Nanobody variants against ClpS

The target was the ATP-dependent Clp protease adaptor ClpS from Canibacter zhoujuaniae.

Target sequence: MSGAAGKQWQVVMHNCPVLVYGYVFSVLLELTEFTRKEITGFVNEAHNFGSCELYTGDKEQAWLLAERLHGYGIIATLQELP

Starting nanobody, numbered sequentially along the chain: QVQLQESGGGLVQAGGSLRLSCATSTHISSNYIMAWFRQAPGKEREFVAVLSVGKGRTDYANSVKNRFTISRDNAKNTVYLQMNSLKPEDTAVYYCAAVRSVFLSRKPSKYNNWGQGTQVTVSS

This is the structural model for those sequences.
């Protein structure tokens, strides 16, 4: 059933100055199947460049990721790629 | 595209044990999840167990919890399903599946790589 081509969706996590590094790390570790190495990279990128691309893929995964992050106060945007 | 090959199925008496193996054609990256599903004749494919390759986090169907264990051997590119205390209700074709995913999933529709299946028959 899955495997039909669809539009790609992107989740971008934005740096939030009031959130400590350890909190964001712990949330990503709890909520996702990302490894510790991947999460370290994401959090460092957001800190250094203001944001990072966490995920590009199907709409359901992207939407769920953004929704869960919002529930923990982490700033994330969701957009459809052209 | 990852190719998957199941093995280890067979005939076993109720109460017995089997270990299924799912060999992958190549090394599976940490952003994959791998799962076992099963299908009895006339029924829809049913979730059994799932494992995240990177973290090793697992989830199980309630019907197999505490009897079945999914595990992985990094050195052999192989995922296993240890099945203990088998019941006639466990009789089915068992399929290995894989997909790149941020989340564990119990839904067959989320998986885009499937093995051909191995028959498990549990006699009473």

All structures and effects on binding below are a prediction model's estimates, not measurements.

The first variant made four mutations in the starting template: S52H in CDR2, and V102R, F103Y and L104K in CDR3. Ser52 had hydrogen-bonded to target Glu33, which Leu104 also touched. Val102 had rested on target Thr32, Phe34 and Tyr55, and Phe103 on target Leu31, Leu64, Leu65 and Arg68. With these mutations, the predicted complex appeared far less stable than the template's. No reliable binding arrangement emerged, possibly because three hydrophobic side chains became charged or more polar at once.

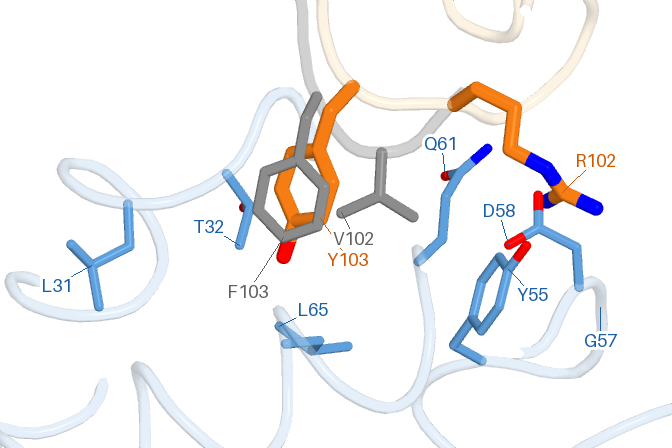
F103Y and V102R overlaid on the template's pose, with old side chains gray, new ones orange and target residues, including Leu31, Tyr55 and Leu65, blue. Dashes in these pictures mark polar contacts in a single prediction; the text goes by what most predictions agree on, which may be fewer bonds.

K55P in CDR2 came with R100K and V102L in CDR3. Lys55 had hydrogen-bonded to the backbone of target Leu29 and Thr32, Arg100 had grazed target Gln61, and Val102 had made a backbone hydrogen bond with target Glu33. The variant was predicted to be far less able to bind, and it could not be placed with confidence. Proline cannot donate lysine's hydrogen bonds, and leucine may have crowded the valine site, but neither effect was isolated.

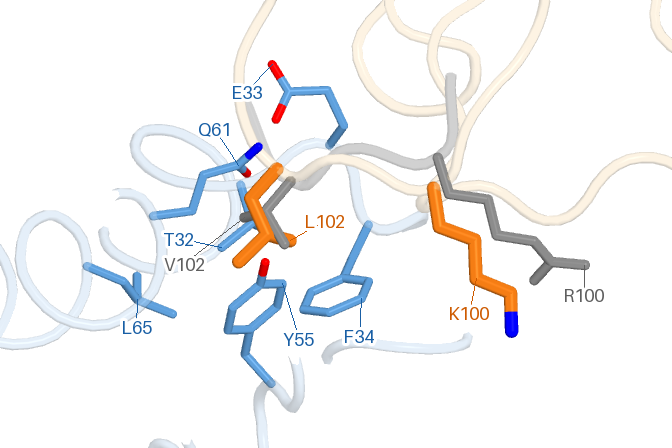
V102L and R100K with target Glu33, Phe34, Tyr55 and Gln61.

S101M replaced a CDR3 serine that had hydrogen-bonded to target Gln61. In the model this looked like a better binder, and it became the template. Met101 packed against Gln61, which also gained a hydrogen bond from the Phe103 backbone. Val102 reached target Leu65 and Lys107 formed a salt bridge with target Glu60, although CDR2 lost some contact with target Leu29 and Glu30. The longer, nonpolar side chain probably helped seat CDR3.

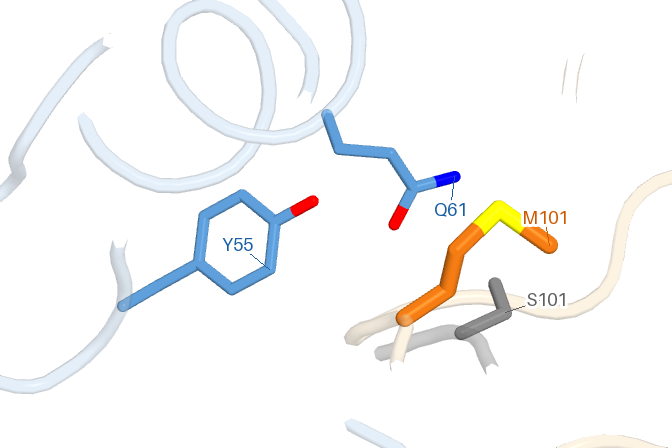
S101M with target Tyr55 and Gln61.

The next variant combined G54K, M101G and F103Y. Gly54 in CDR2 had brushed target Thr35, Met101 had covered target Gln61, and Phe103 had lain along the same target helix. After these mutations, the binder was expected to hold on far more loosely than the template. Its position was uncertain. Loss of the methionine's packing or the added hydroxyl at 103 could have contributed.

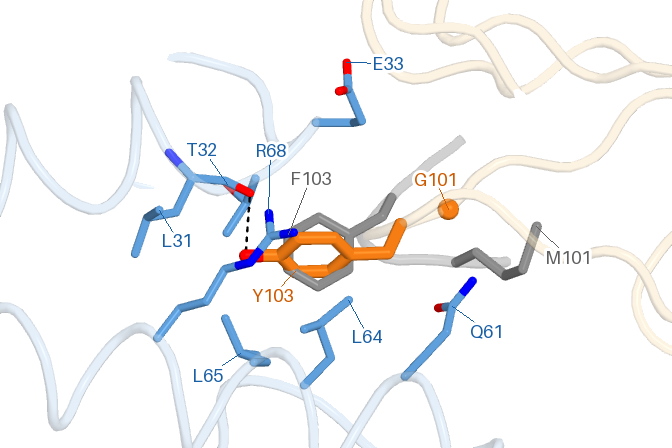
F103Y and M101G with target Gln61, Leu64, Leu65 and Arg68.

G54K was then paired with M101W, again changing the residues beside target Thr35 and Gln61. Carrying this pair, the modelled complex appeared much less stable than the template's and had no dependable geometry. Tryptophan may have been too bulky where flexible methionine fitted, though the lysine could also have been responsible.

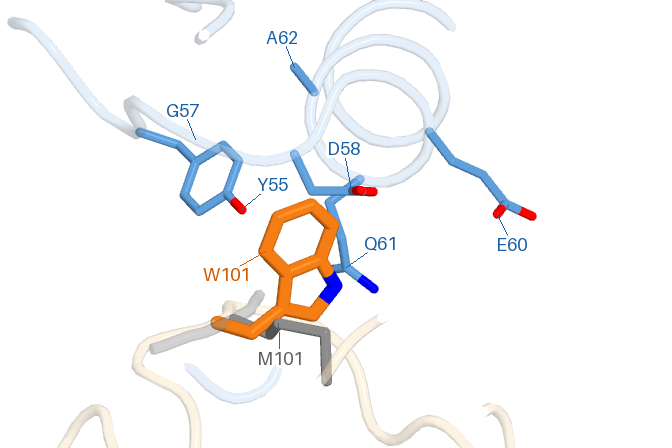
M101W overlaid on the template's pose, with target Tyr55, Asp58 and Gln61.

V102S changed only the valine nestled among target Thr32, Phe34, Tyr55 and Leu65. It was predicted to leave the nanobody far less able to bind, with no clear placement on the target. Serine could in principle make the same backbone hydrogen bonds, so the loss suggested that valine's branched, nonpolar side chain was important.

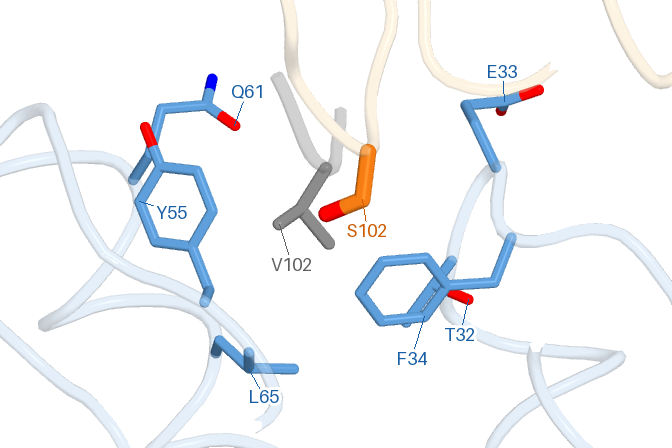
V102S overlaid on the template's pose, with target Thr32, Phe34, Tyr55 and Leu65.

M101D and F103V altered two residues that had packed against the target helix running through Gln61 and Arg68. The computed result looked like a far worse binder than the template, and its contacts could not be trusted. Aspartate may have been repelled by nearby target Asp58 and Glu60, while valine probably could not cover the surface the ring had.

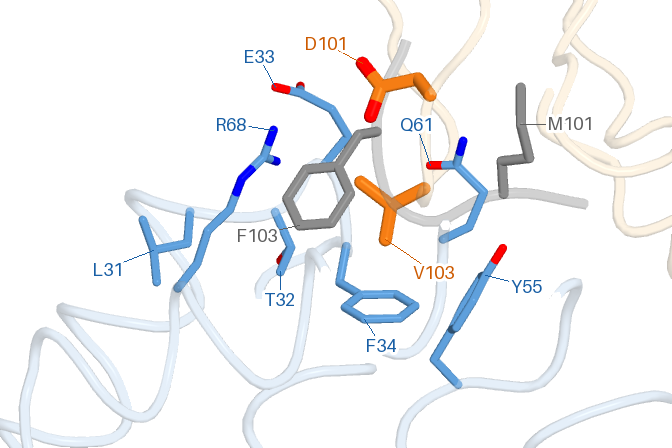
F103V and M101D with target Leu31, Tyr55, Gln61 and Arg68.

N31L, K55N and M101Y followed. Asn31 in CDR1 had lightly touched target Glu38, Lys55 had bonded to the backbone of target Leu29, Thr32 and Phe34, and Met101 had leaned on target Gln61. The predicted hold was far looser than the template's, with no settled orientation. Asparagine may have been too short to reach that backbone, or tyrosine too rigid at 101.

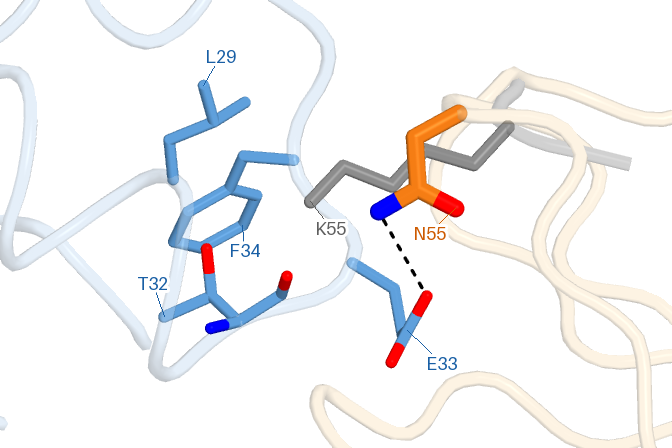
K55N with target Leu29, Thr32, Glu33 and Phe34.

R100L and V102R replaced an arginine at the edge of target Tyr55 and the valine packed between target Phe34 and Leu65. With both, the computed complex appeared far less stable than the template's. No credible interface formed, plausibly because a long, charged side chain did not suit valine's largely nonpolar site.

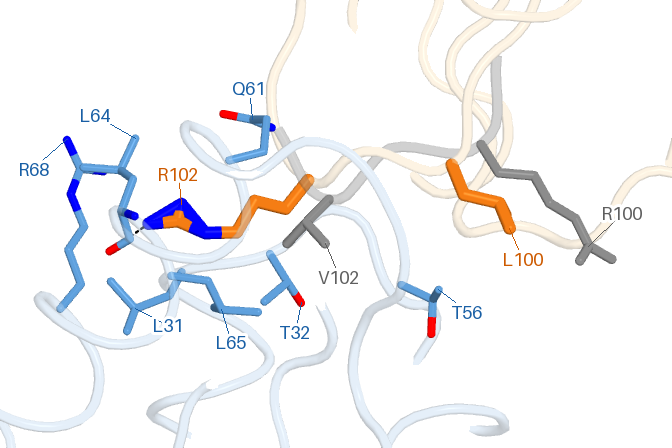
V102R and R100L with target Thr32, Gln61 and Leu65.

F103Y was next made alone, on the ring that touched target Thr32, Gln61, Leu64, Leu65 and Arg68. The variant was predicted to be far less able to bind than the template and could not be positioned reliably. Only a hydroxyl had been added, which suggested that a polar group was costly beside these leucines.

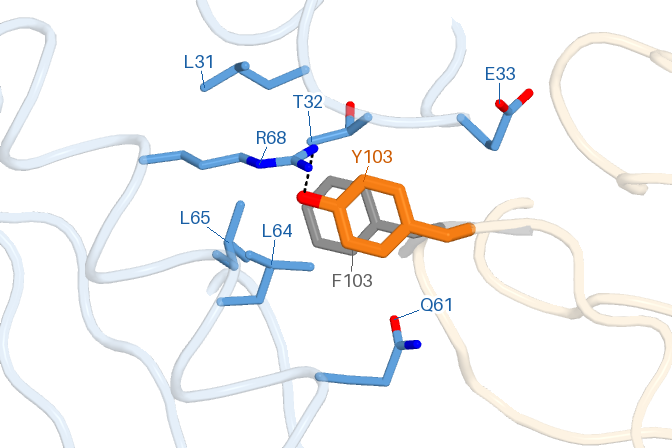
F103Y with target Leu31, Leu64, Leu65 and Arg68.

R106D and K110Q both lay in CDR3. Arg106 had made no lasting target contact, whereas Lys110 had formed salt bridges with target Asp58 and Glu60. The prediction looked like a better binder, and both mutations entered the template. Gln110 hydrogen-bonded to target Asp58, Glu60 and Gln61, binder Ile33 gained packing on target Glu33, and Asp106 had no steady partner. A neutral amide that both donates and accepts hydrogen bonds may have fitted better than lysine, although an indirect effect of Asp106 was not excluded.

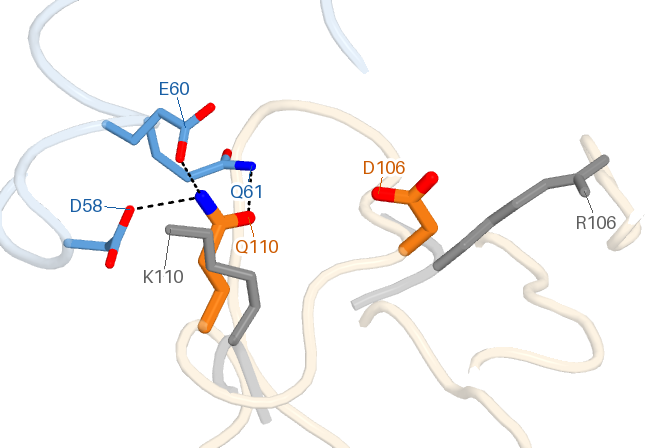
K110Q and R106D with target Asp58, Glu60 and Gln61.

I33A, K55R, V99N and R100K spanned all three CDRs. Ile33 and Lys55 had contacted the target loop around Glu33, Val99 had lacked a steady partner, and Arg100 had skimmed target Tyr55 and nearby residues. After these mutations, the binder was expected to hold on more tightly, and it became the template. Arg55 kept lysine's hydrogen bonds while packing more broadly, on target Leu29, Glu33, Phe34 and Thr35. The Lys100 backbone bonded to target Tyr55, Asn99 grazed target Asp58, and Ala33 lost contact. Arginine's broader fit was a plausible but unisolated cause.

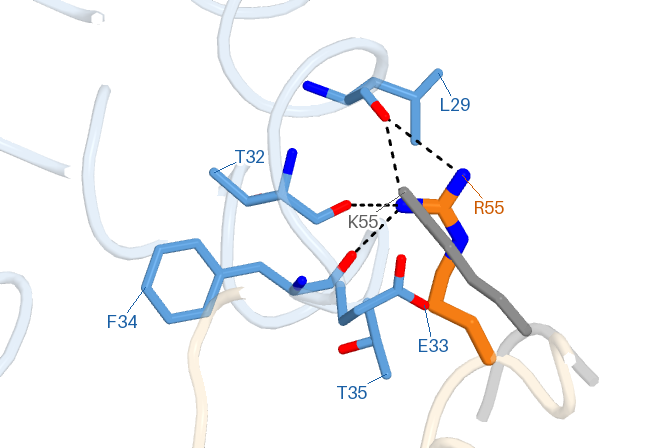
K55R with target Leu29, Thr32, Glu33, Phe34 and Thr35.

A33I and K100R reversed two of those mutations, alongside V53W in CDR2. Of the old residues, only Lys100 had a steady contact, its backbone bond to target Tyr55. Carrying all three, the modelled complex appeared more stable, and the template was updated. Ile33 again packed on target Glu33 and Arg100 kept the backbone bond. Gln110 picked up packing on target Asp58, while Arg55 lost target Thr35. The restored isoleucine may have helped. Trp53 had no steady partner, so the contacts did not explain any part it played.

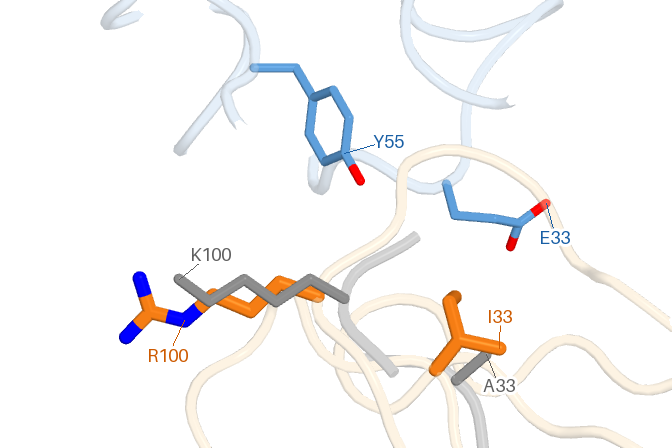
K100R and A33I with target Glu33 and Tyr55.

S52R and V102G changed the serine bonded to target Glu33 and the valine lying against target Phe34 and Tyr55. This variant was predicted to be far less able to bind than the template, and no convincing arrangement was found. Glycine presumably left the valine site empty, and arginine may have been too large for serine's place despite its complementary charge.

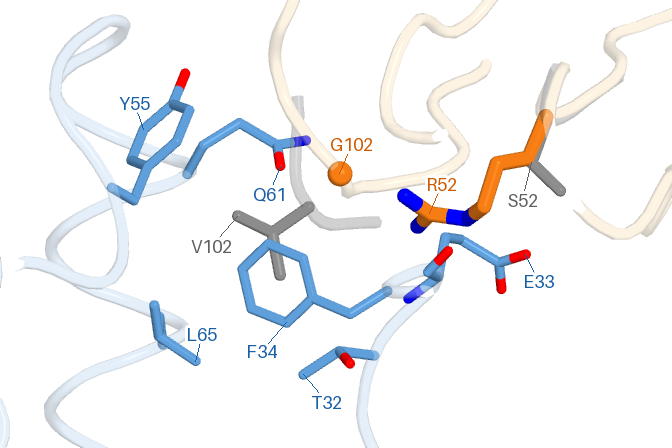
V102G and S52R overlaid on the template's pose, with target Glu33, Phe34 and Tyr55.

F103Y was repeated on the current template, where Phe103 touched target Leu31, Thr32, Gln61, Leu64, Leu65 and Arg68. In the model it looked like a worse binder and was not kept. This time the nanobody stayed in place, and Tyr103 retained every partner except Thr32. The hydroxyl again seemed unfavorable, though the mutations gained elsewhere may have softened the penalty.

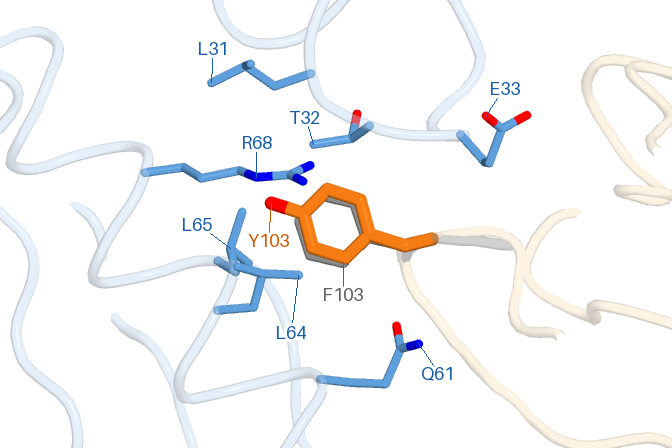
F103Y with target Leu31, Thr32, Gln61 and Leu65.

I33T, S52E, R57K and F103V came together. Ile33, Ser52 and Arg57 had all contacted target Glu33, the arginine through a salt bridge, while Phe103 had covered the target's leucine patch. The computed hold was far looser than the template's, and the binding geometry was unresolved. Placing a glutamate beside Glu33 and removing the aromatic ring were both likely liabilities.

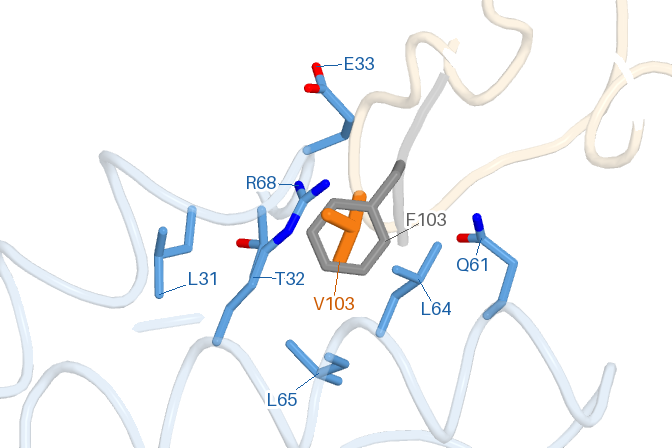
F103V with target Leu31, Leu64, Leu65 and Arg68.

M101L, L104P and N112R were all in CDR3. Met101 had packed on target Gln61 and Leu104 on target Glu33, while Asn112 had no persistent contact. With these mutations, the predicted complex appeared far less stable than the template's. Leu101 and Pro104 kept the same partners, but Arg100 lost its backbone bond to target Tyr55 and Gln110 its packing on target Asp58. Proline may have distorted the loop, though these modest changes did not fully explain so large a drop.

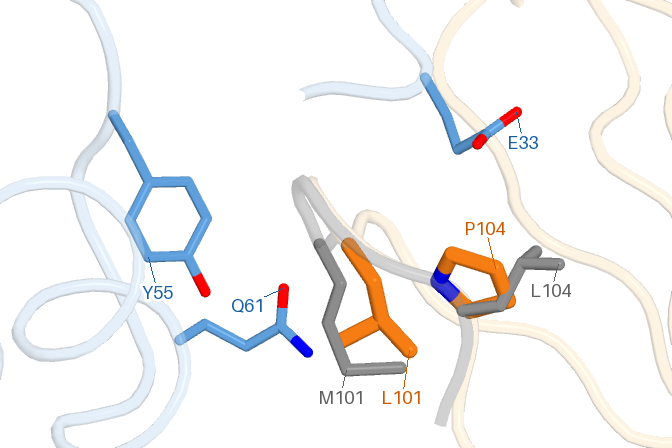
M101L and L104P with target Glu33, Tyr55 and Gln61.

The best design overall was the template produced by A33I, V53W and K100R. It differed from the start by V53W, K55R, V99N, S101M, R106D and K110Q, and was predicted to bind far better, with a confidently modelled interface.

Final sequence: QVQLQESGGGLVQAGGSLRLSCATSTHISSNYIMAWFRQAPGKEREFVAVLSWGRGRTDYANSVKNRFTISRDNAKNTVYLQMNSLKPEDTAVYYCAANRMVFLSDKPSQYNNWGQGTQVTVSS

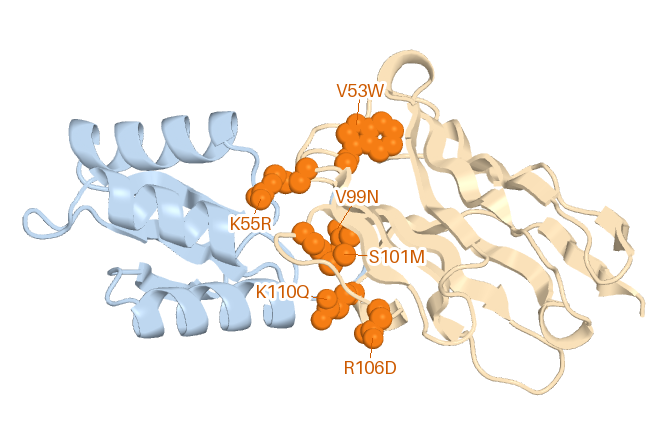
The whole final complex, with the target pale blue, the binder pale orange and side chains that differ from the start as orange spheres.

The predictions favored a nonpolar CDR3 core: flexible methionine at 101 against target Gln61, compact valine at 102 among target Thr32, Phe34, Tyr55 and Leu65, and phenylalanine at 103 on target Leu31, Leu64 and Leu65. Single mutations supported each of these choices. On evidence from combined mutations only, they also favored surrounding target Glu33 with binder Ile33, Ser52, Arg57 and Leu104, reaching the adjacent target backbone with arginine at 55, and meeting target Asp58, Glu60 and Gln61 with glutamine at 110.

The clearest things to avoid were serine at 102 and tyrosine at 103. The predictions also disfavored every combination that otherwise replaced Val102, shrank Phe103, put a larger residue at 52, shortened the side chain at 55, or replaced Met101 or Leu104.